# Side-chain edits in a minibinder against a Vibrio acetyltransferase

The target was an acetyltransferase from Vibrio: MIERLPSTDPSLIALSNTVFAELRNIYRPTVLAQQNKMTSTDDWTYFGYYLEQRLVAVASVKLSGDTLHLSALAVASTSRRKGVARYLISEVQKMFPHANQISVWCVEQTGNVNVFESLGFKVVESVESDYFELTNTSDEKATEVRLERKLVK

The starting minibinder: MLPGETLEEWFERFLRDLDRFLDRRFGRDPGLARERAAAREEYIEAFKDFAYDHLVLYFRARNAN

Backbone model:
Amino acid sequence: MIERLPSTDPSLIALSNTVFAELRNIYRPTVLAQQNKMTSTDDWTYFGYYLEQRLVAVASVKLSGDTLHLSALAVASTSRRKGVARYLISEVQKMFPHANQISVWCVEQTGNVNVFESLGFKVVESVESDYFELTNTSDEKATEVRLERKLVK
Amino acid sequence: MLPGETLEEWFERFLRDLDRFLDRRFGRDPGLARERAAAREEYIEAFKDFAYDHLVLYFRARNAN
Repeated sequence: MIERLPSTDPSLIALSNTVFAELRNIYRPTVLAQQNKMTSTDDWTYFGYYLEQRLVAVASVKLSGDTLHLSALAVASTSRRKGVARYLISEVQKMFPHANQISVWCVEQTGNVNVFESLGFKVVESVESDYFELTNTSDEKATEVRLERKLVK
Repeated sequence: MLPGETLEEWFERFLRDLDRFLDRRFGRDPGLARERAAAREEYIEAFKDFAYDHLVLYFRARNAN
């Protein structure tokens, strides 16, 4: 069951935090990113995937023009490699029938480019990050990669 | 975080949702008060990390296109 969730949902926050804490072993915000605070938010919408009344995955999306931007994808460790991310993305995209593509950013050093490629995404740009650095480095910048998947209507 | 909402307003809204969530999980059982308080602190710490990641990651996504 896919449900829209508020950004204040404690189960969403706990799952997201648990998954993204794993990534902090690989990259972290730079001092510059920590100093650049934003007080306003865009119209990001959160969705959760419940399996047997247990929240197993979350993601956020924002439609901008004809592009559905995907962010904050998190899958519970016990539910990984079971098609959960593929199903969540598939069901969420149906709610945005006018979108022509899905776009996502990830940090290359996490290995998540391969994950998104397995979900049918293709790399479209790569940049040296001003906002993320590798955790175990002397100021080495992370690499941010944007991937897209065209949507078949 | 809602449009025009401050971080303080977002946190206050989170606290209301959190207390409702904890009441469903622990009820009002005095014998679980310590466990409820410990869980509450754990979720508040999770919120702080979540809000930080959201603000930093959101800044990056805003500049994506």

All structures and binding effects described here were predicted by computer, and none was measured in an experiment.

## Trial 1: leucine 18 to phenylalanine

Leu18, in the binder's first helix, rested against the target's Pro10. Changing it to phenylalanine was predicted to impair binding severely. No reliable bound arrangement emerged, perhaps because the rigid ring could not fit where leucine had.

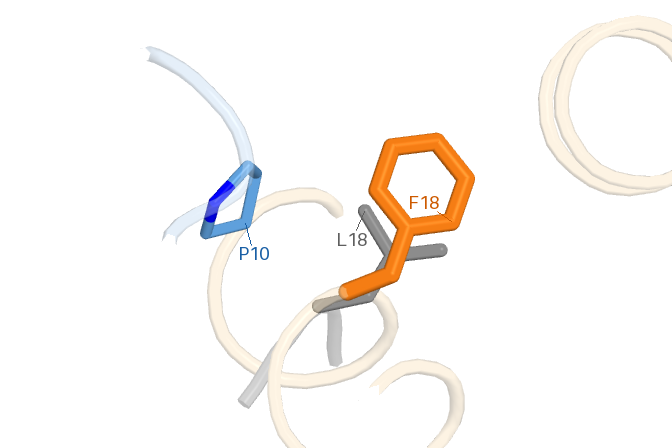
Leucine 18 to phenylalanine near target Pro10, with the old side chain gray, the new one orange and target residues blue. Throughout, dashed lines are the polar contacts of just the one model drawn; the text goes by what most predictions agree on, which may be fewer bonds.

## Trial 2: arginine 62 to alanine

Arg62, in the binder's C-terminal loop, touched target Met38 before being trimmed to alanine. The predicted effect was positive, and this variant became the current lead. The binder shifted: Ala62 met target Phe20, and its backbone hydrogen-bonded to target Leu73 and Asn112, while binder Tyr58 gained contacts with target Phe20 and Tyr27. Removing the long, charged side chain may have let the loop settle differently.

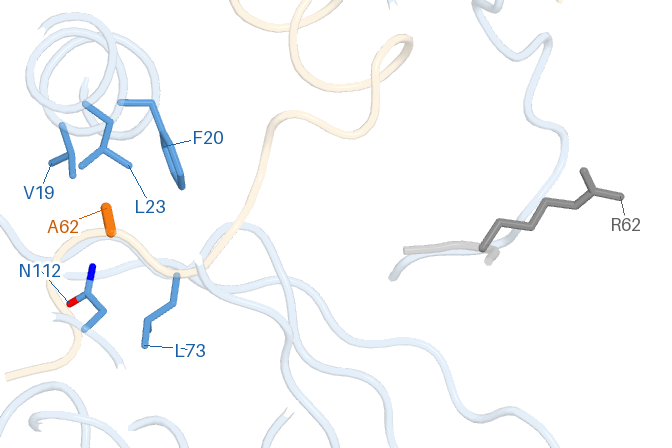
Arginine 62 to alanine near target Phe20, Leu73 and Asn112, with the old binder overlaid on the new pose.

## Trial 3: aspartate 49 to asparagine

In the binder's second helix, Asp49 only grazed target Asn17. Its neutral counterpart, asparagine, was predicted to improve binding and joined Ala62 in the current lead. Asn49 formed a hydrogen bond with Asn17, plausibly because an amide can donate as well as accept, whereas a carboxylate only accepts.

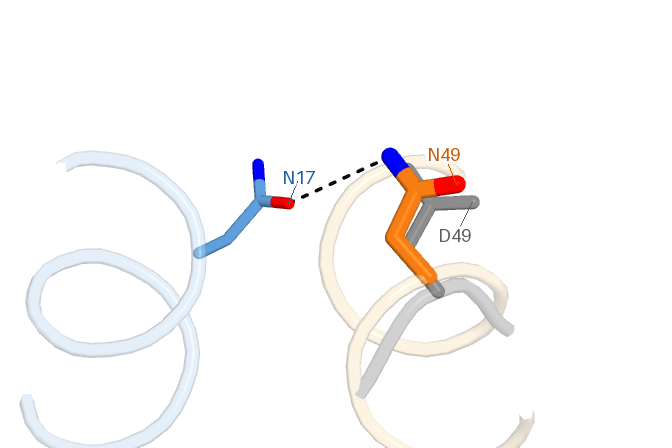
Aspartate 49 to asparagine beside target Asn17.

## Trial 4: phenylalanine 59 to arginine

The binder's loop residue Phe59 lay against target Phe20 and Ala72. With arginine there, the predicted effect was negative. The binder moved, Arg59 met target Asn36 instead, and neighboring Tyr58 also lost Phe20. A charged group probably suited this nonpolar patch poorly.

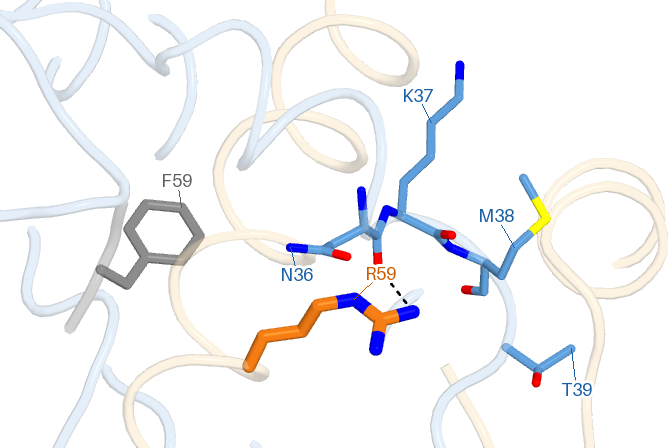
Phenylalanine 59 to arginine near target Asn36 and Met38, with the old binder overlaid on the new pose.

## Trial 5: leucine 18 to histidine

Binder Leu18, still against target Pro10, was next changed to histidine. The predicted effect was strongly negative, and the binder could not be placed with confidence. Histidine and phenylalanine differ in polarity but are both flat rings, suggesting that leucine's shape mattered.

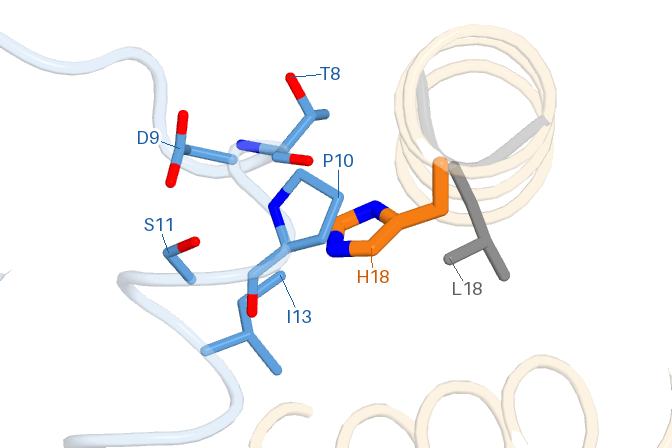
Leucine 18 to histidine near target Pro10 and Ile13, with the variant overlaid on the earlier pose.

## Trial 6: leucine 55 to tryptophan

Late in the binder's second helix, Leu55 touched target Met38, and their backbones shared a hydrogen bond. Tryptophan was predicted to impair binding. It leaned on target Lys37 and lost the Met38 bond, while the first helix lost hydrogen bonds to target Ser7 and Thr8. The bulky ring may have disturbed more than new contacts elsewhere could repay.

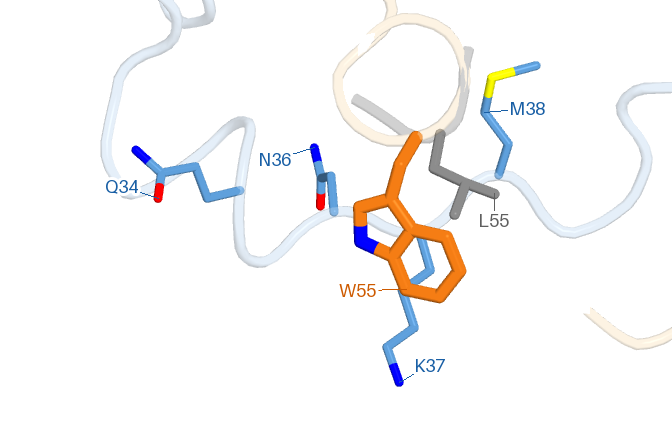
Leucine 55 to tryptophan beside target Lys37 and Met38.

## Trial 7: alanine 61 to leucine

Ala61, in the binder's loop, had no consistent partner on the target. Enlarging it to leucine had a negative predicted effect. Leu61 reached target Trp44, but binder Tyr58 lost contacts with target Leu23 and Arg24, so the added nonpolar contact may have tugged the loop out of place.

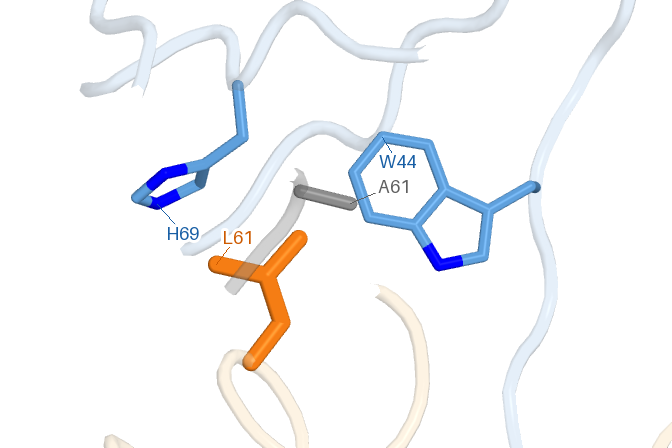
Alanine 61 to leucine near target Trp44 and His69, with the old binder overlaid on the new pose.

## Trial 8: phenylalanine 14 to threonine

From the binder's first helix, Phe14 covered target Thr8, Pro10 and Ile13. Threonine was predicted to impair binding greatly. No dependable complex was modelled, and a likely explanation is that a small, polar side chain could not replace the ring's broad nonpolar face.

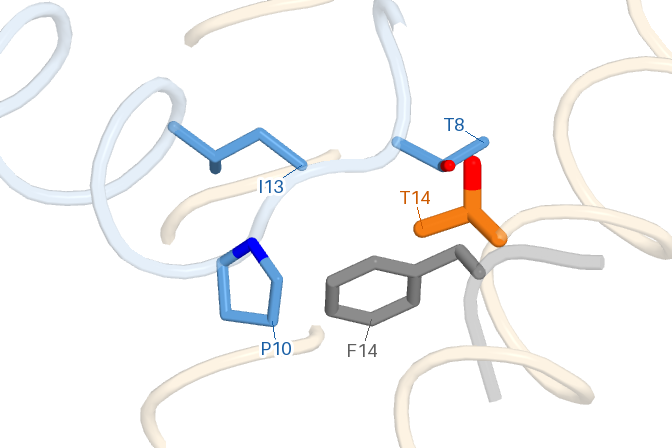
Phenylalanine 14 to threonine with target Thr8, Pro10 and Ile13.

## Trial 9: phenylalanine 21 to alanine

Further along that helix, Phe21 also pressed on target Pro10. When it was cut to alanine, the predicted effect was negative. Ala21 scarcely reached the proline, presumably leaving its nonpolar ring less well covered.

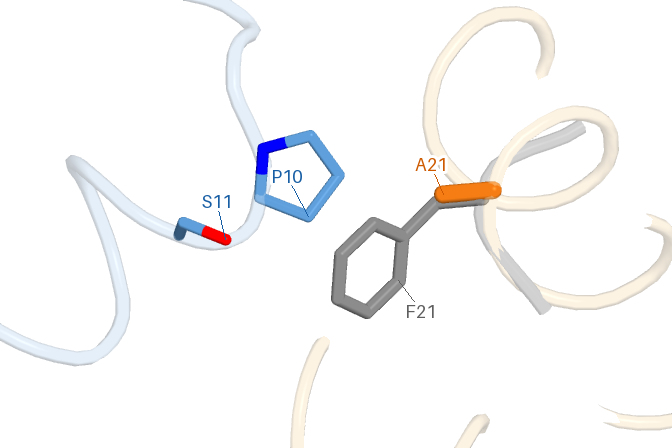
Phenylalanine 21 to alanine near target Pro10 and Ser11.

## Trial 10: phenylalanine 50 to methionine

Phe50, in the binder's second helix, sat among target Ile13, Ser16 and Tyr46. Methionine had a large negative predicted effect. It kept only Ile13, and the binder shifted, separating its Tyr58 from target Phe20. A flexible chain apparently could not brace this site as the ring had.

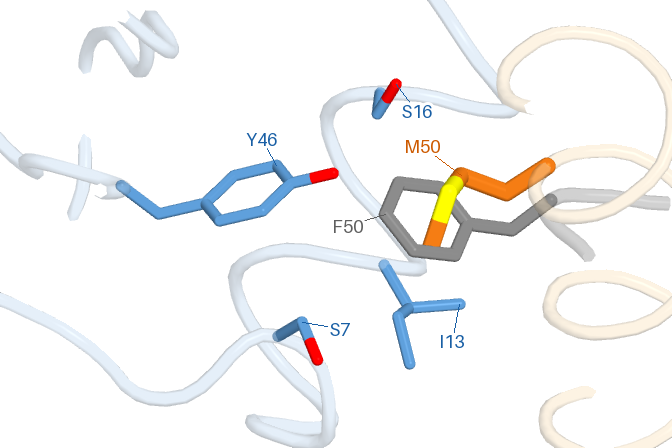
Phenylalanine 50 to methionine among target Ile13, Ser16 and Tyr46.

## Trial 11: leucine 57 to glycine

Just past the second helix, binder Leu57 brushed target Met38 and Phe132. Glycine was predicted to improve binding, so the current lead now carried it alongside Asn49 and Ala62. Its own contacts stayed marginal, while binder Tyr52 gained target Pro29 and binder Leu55 lost its packing against Met38. These changes do not clearly explain the result, though glycine's flexibility may have eased the turn into the loop.

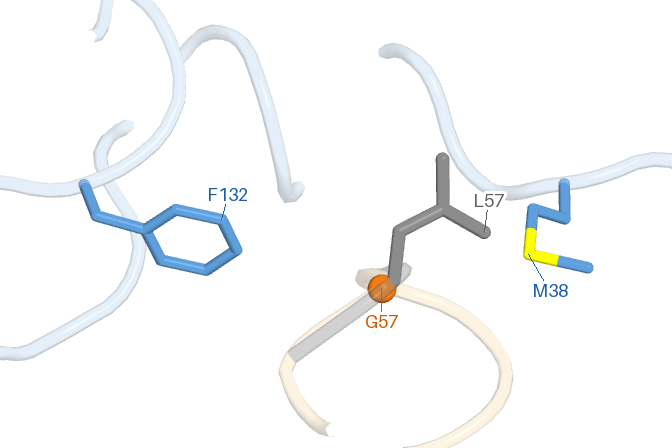
Leucine 57 to glycine near target Met38 and Phe132.

## Trial 12: asparagine 63 to aspartate

The binder's loop residue Asn63 touched target Val19. Swapping in aspartate left predicted binding essentially unchanged, and the edit was not kept. The similarly shaped Asp63 held the same contact, suggesting that the added charge mattered little.

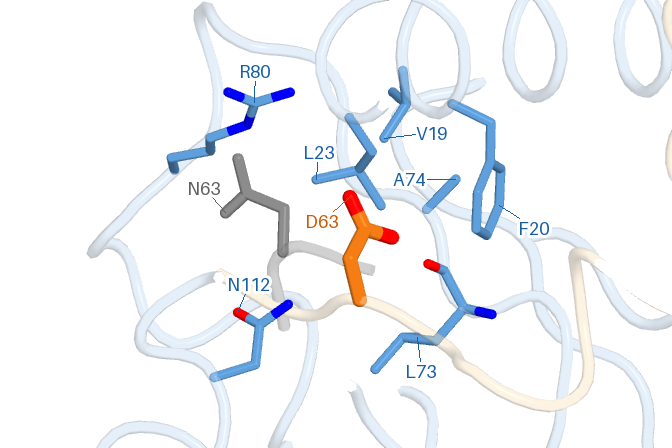
Asparagine 63 to aspartate near target Val19, Phe20 and Arg80.

## Trial 13: tyrosine 58 to phenylalanine

In the binder's loop, Tyr58 nestled among target Phe20, Leu23, Arg24, Tyr27, Pro29 and Phe132, hydrogen-bonding to the target's backbone through its hydroxyl. Phenylalanine, which lacks that group, had a neutral predicted effect, and the current lead stood. The hydroxyl's bonds and the Pro29 contact disappeared, but the remaining packing survived, implying that the ring did most of the work.

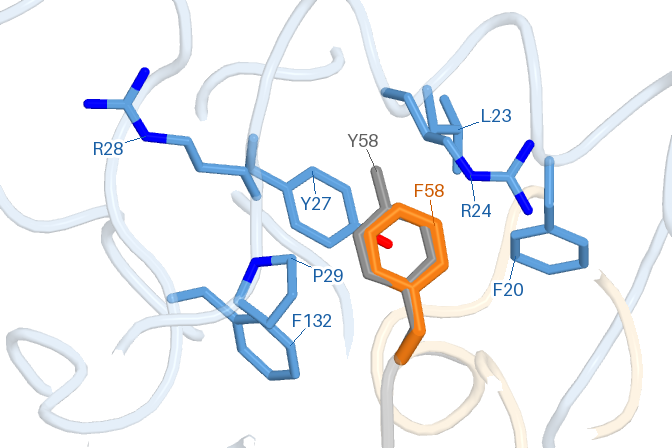
Tyrosine 58 to phenylalanine among target Phe20, Leu23, Arg24 and Tyr27.

## Trial 14: alanine 62 to tyrosine

In the current lead, Ala62 only skimmed target Phe20, Leu73 and Asn112. Tyrosine made little difference to predicted binding and was not carried forward. Its ring lay against target Val19, Phe20 and Leu23, but the loop lost contacts with target Ser71 and Phe116, possibly cancelling the gain. Size alone therefore seemed not to have been arginine's problem here.

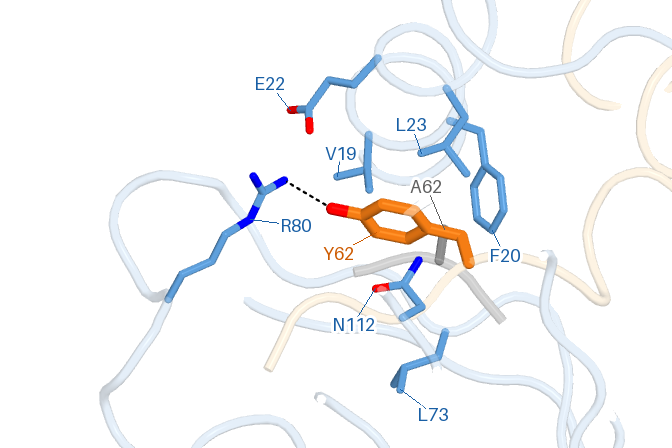
Alanine 62 to tyrosine beside target Val19, Phe20 and Leu23.

## Trial 15: phenylalanine 59 to isoleucine

Binder Phe59 contacted target Phe20 and Ala72, with backbone hydrogen bonds to target Ser71 and Ala72. Isoleucine was predicted to impair binding. It preserved everything except the Phe20 contact, which arginine had also lost, pointing to the value of the two aromatic rings meeting.

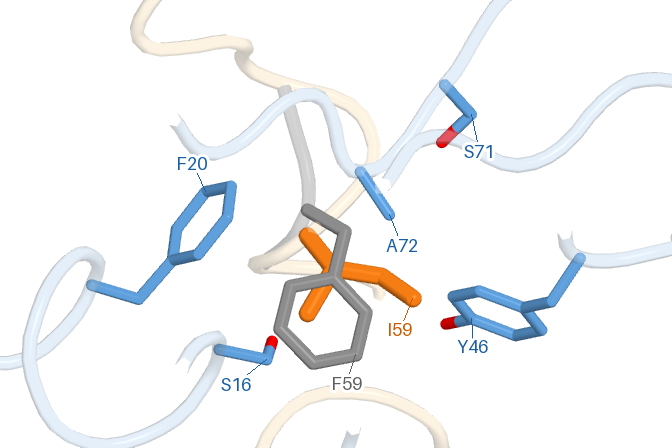
Phenylalanine 59 to isoleucine near target Phe20, Ser71 and Ala72.

## Trial 16: phenylalanine 50 to tyrosine

Tyrosine added a hydroxyl to binder Phe50, the ring set against target Ile13, Ser16 and Tyr46. The predicted effect was negative. Tyr50 picked up target Leu12 but, like methionine, lost Tyr46. The ring may have had to move to accommodate its polar tip.

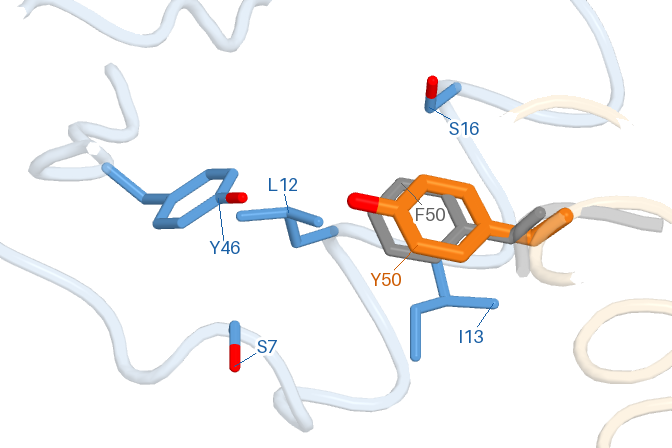
Phenylalanine 50 to tyrosine among target Leu12, Ile13, Ser16 and Tyr46.

## Trial 17: tyrosine 58 to isoleucine

Isoleucine replaced binder Tyr58, whose target partners included Phe20, Leu23 and Pro29. This edit was predicted to impair binding. Beyond what phenylalanine had given up, Ile58 lost packing with Leu23, and binder Phe59 lost its hydrogen bond to target Ser71. A short, branched side chain probably filled the site less well than a ring.

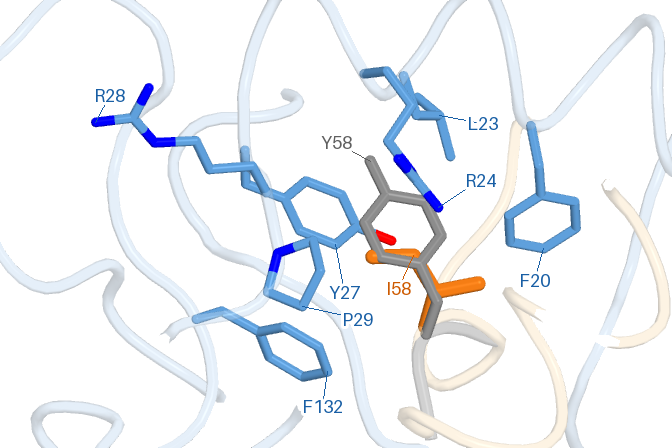
Tyrosine 58 to isoleucine among target Phe20, Leu23, Tyr27 and Pro29.

## Trial 18: asparagine 65 to aspartate

At the binder's C-terminus, Asn65 rested on target Val115. The predicted effect of aspartate was about neutral, so asparagine stayed. Asp65 made only glancing contacts, including with target Arg80, Arg81 and Lys82. The chain end may have been too mobile to form a salt bridge with them.

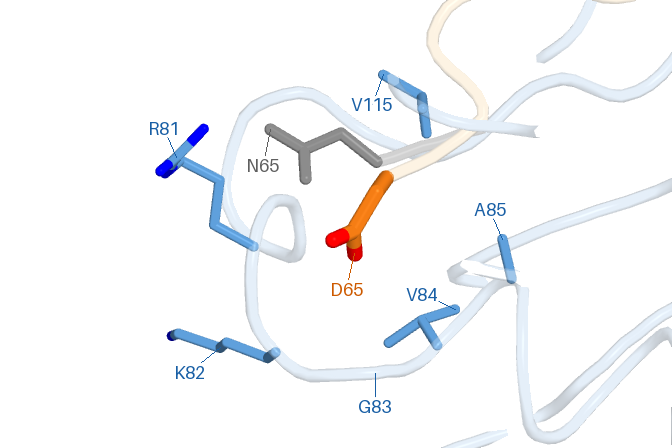
Asparagine 65 to aspartate near target Arg81, Lys82 and Val115.

## Trial 19: alanine 64 to tryptophan

Ala64, in the binder's loop, tucked against target Leu73, Val115 and Phe116. With tryptophan, predicted binding hardly changed, and the current lead was retained. Trp64 met target Ala74 instead, apparently trading one nonpolar contact site for another of similar worth.

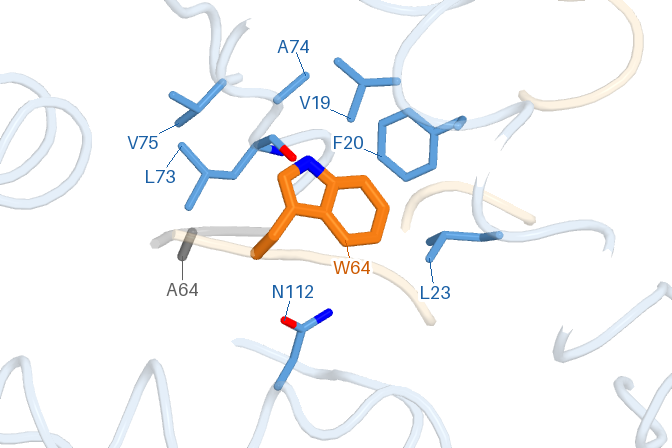
Alanine 64 to tryptophan near target Leu73, Ala74 and Val75.

## The resulting design

The best design overall came from trial 11 and combined arginine 62 to alanine, aspartate 49 to asparagine and leucine 57 to glycine. Together, these edits were predicted to improve binding greatly over the start, and the interface was modelled with confidence.

Its sequence: MLPGETLEEWFERFLRDLDRFLDRRFGRDPGLARERAAAREEYIEAFKNFAYDHLVGYFRAANAN

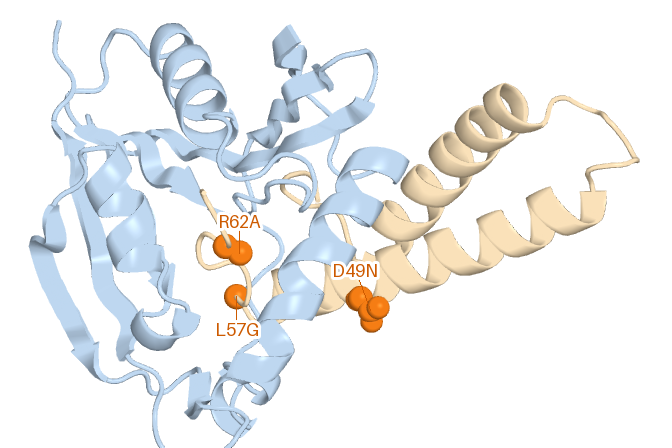
The final complex, with the target pale blue, the binder pale orange and side chains that differ from the start as orange spheres.

## What this target wanted from a binder

The predictions favored nonpolar cover for the target's Pro10 and Ile13, supplied by binder Phe14, Leu18, Phe21 and Phe50. They disfavored shrinking positions 14 or 21, putting a ring at 18, and even the conservative swaps to methionine or tyrosine at 50. At binder position 49, they preferred a neutral amide able to hydrogen-bond with target Asn17.

In the binder's loop, the predictions favored aromatic rings against target Phe20: tyrosine or phenylalanine at 58, and phenylalanine at 59. Glycine was preferred to leucine at 57, and positions 63 to 65 tolerated the edits tried. The changes to avoid were isoleucine at 58 or 59, arginine at 59 or 62, and extra bulk at 55 or 61, where new contacts came with the loss of existing ones.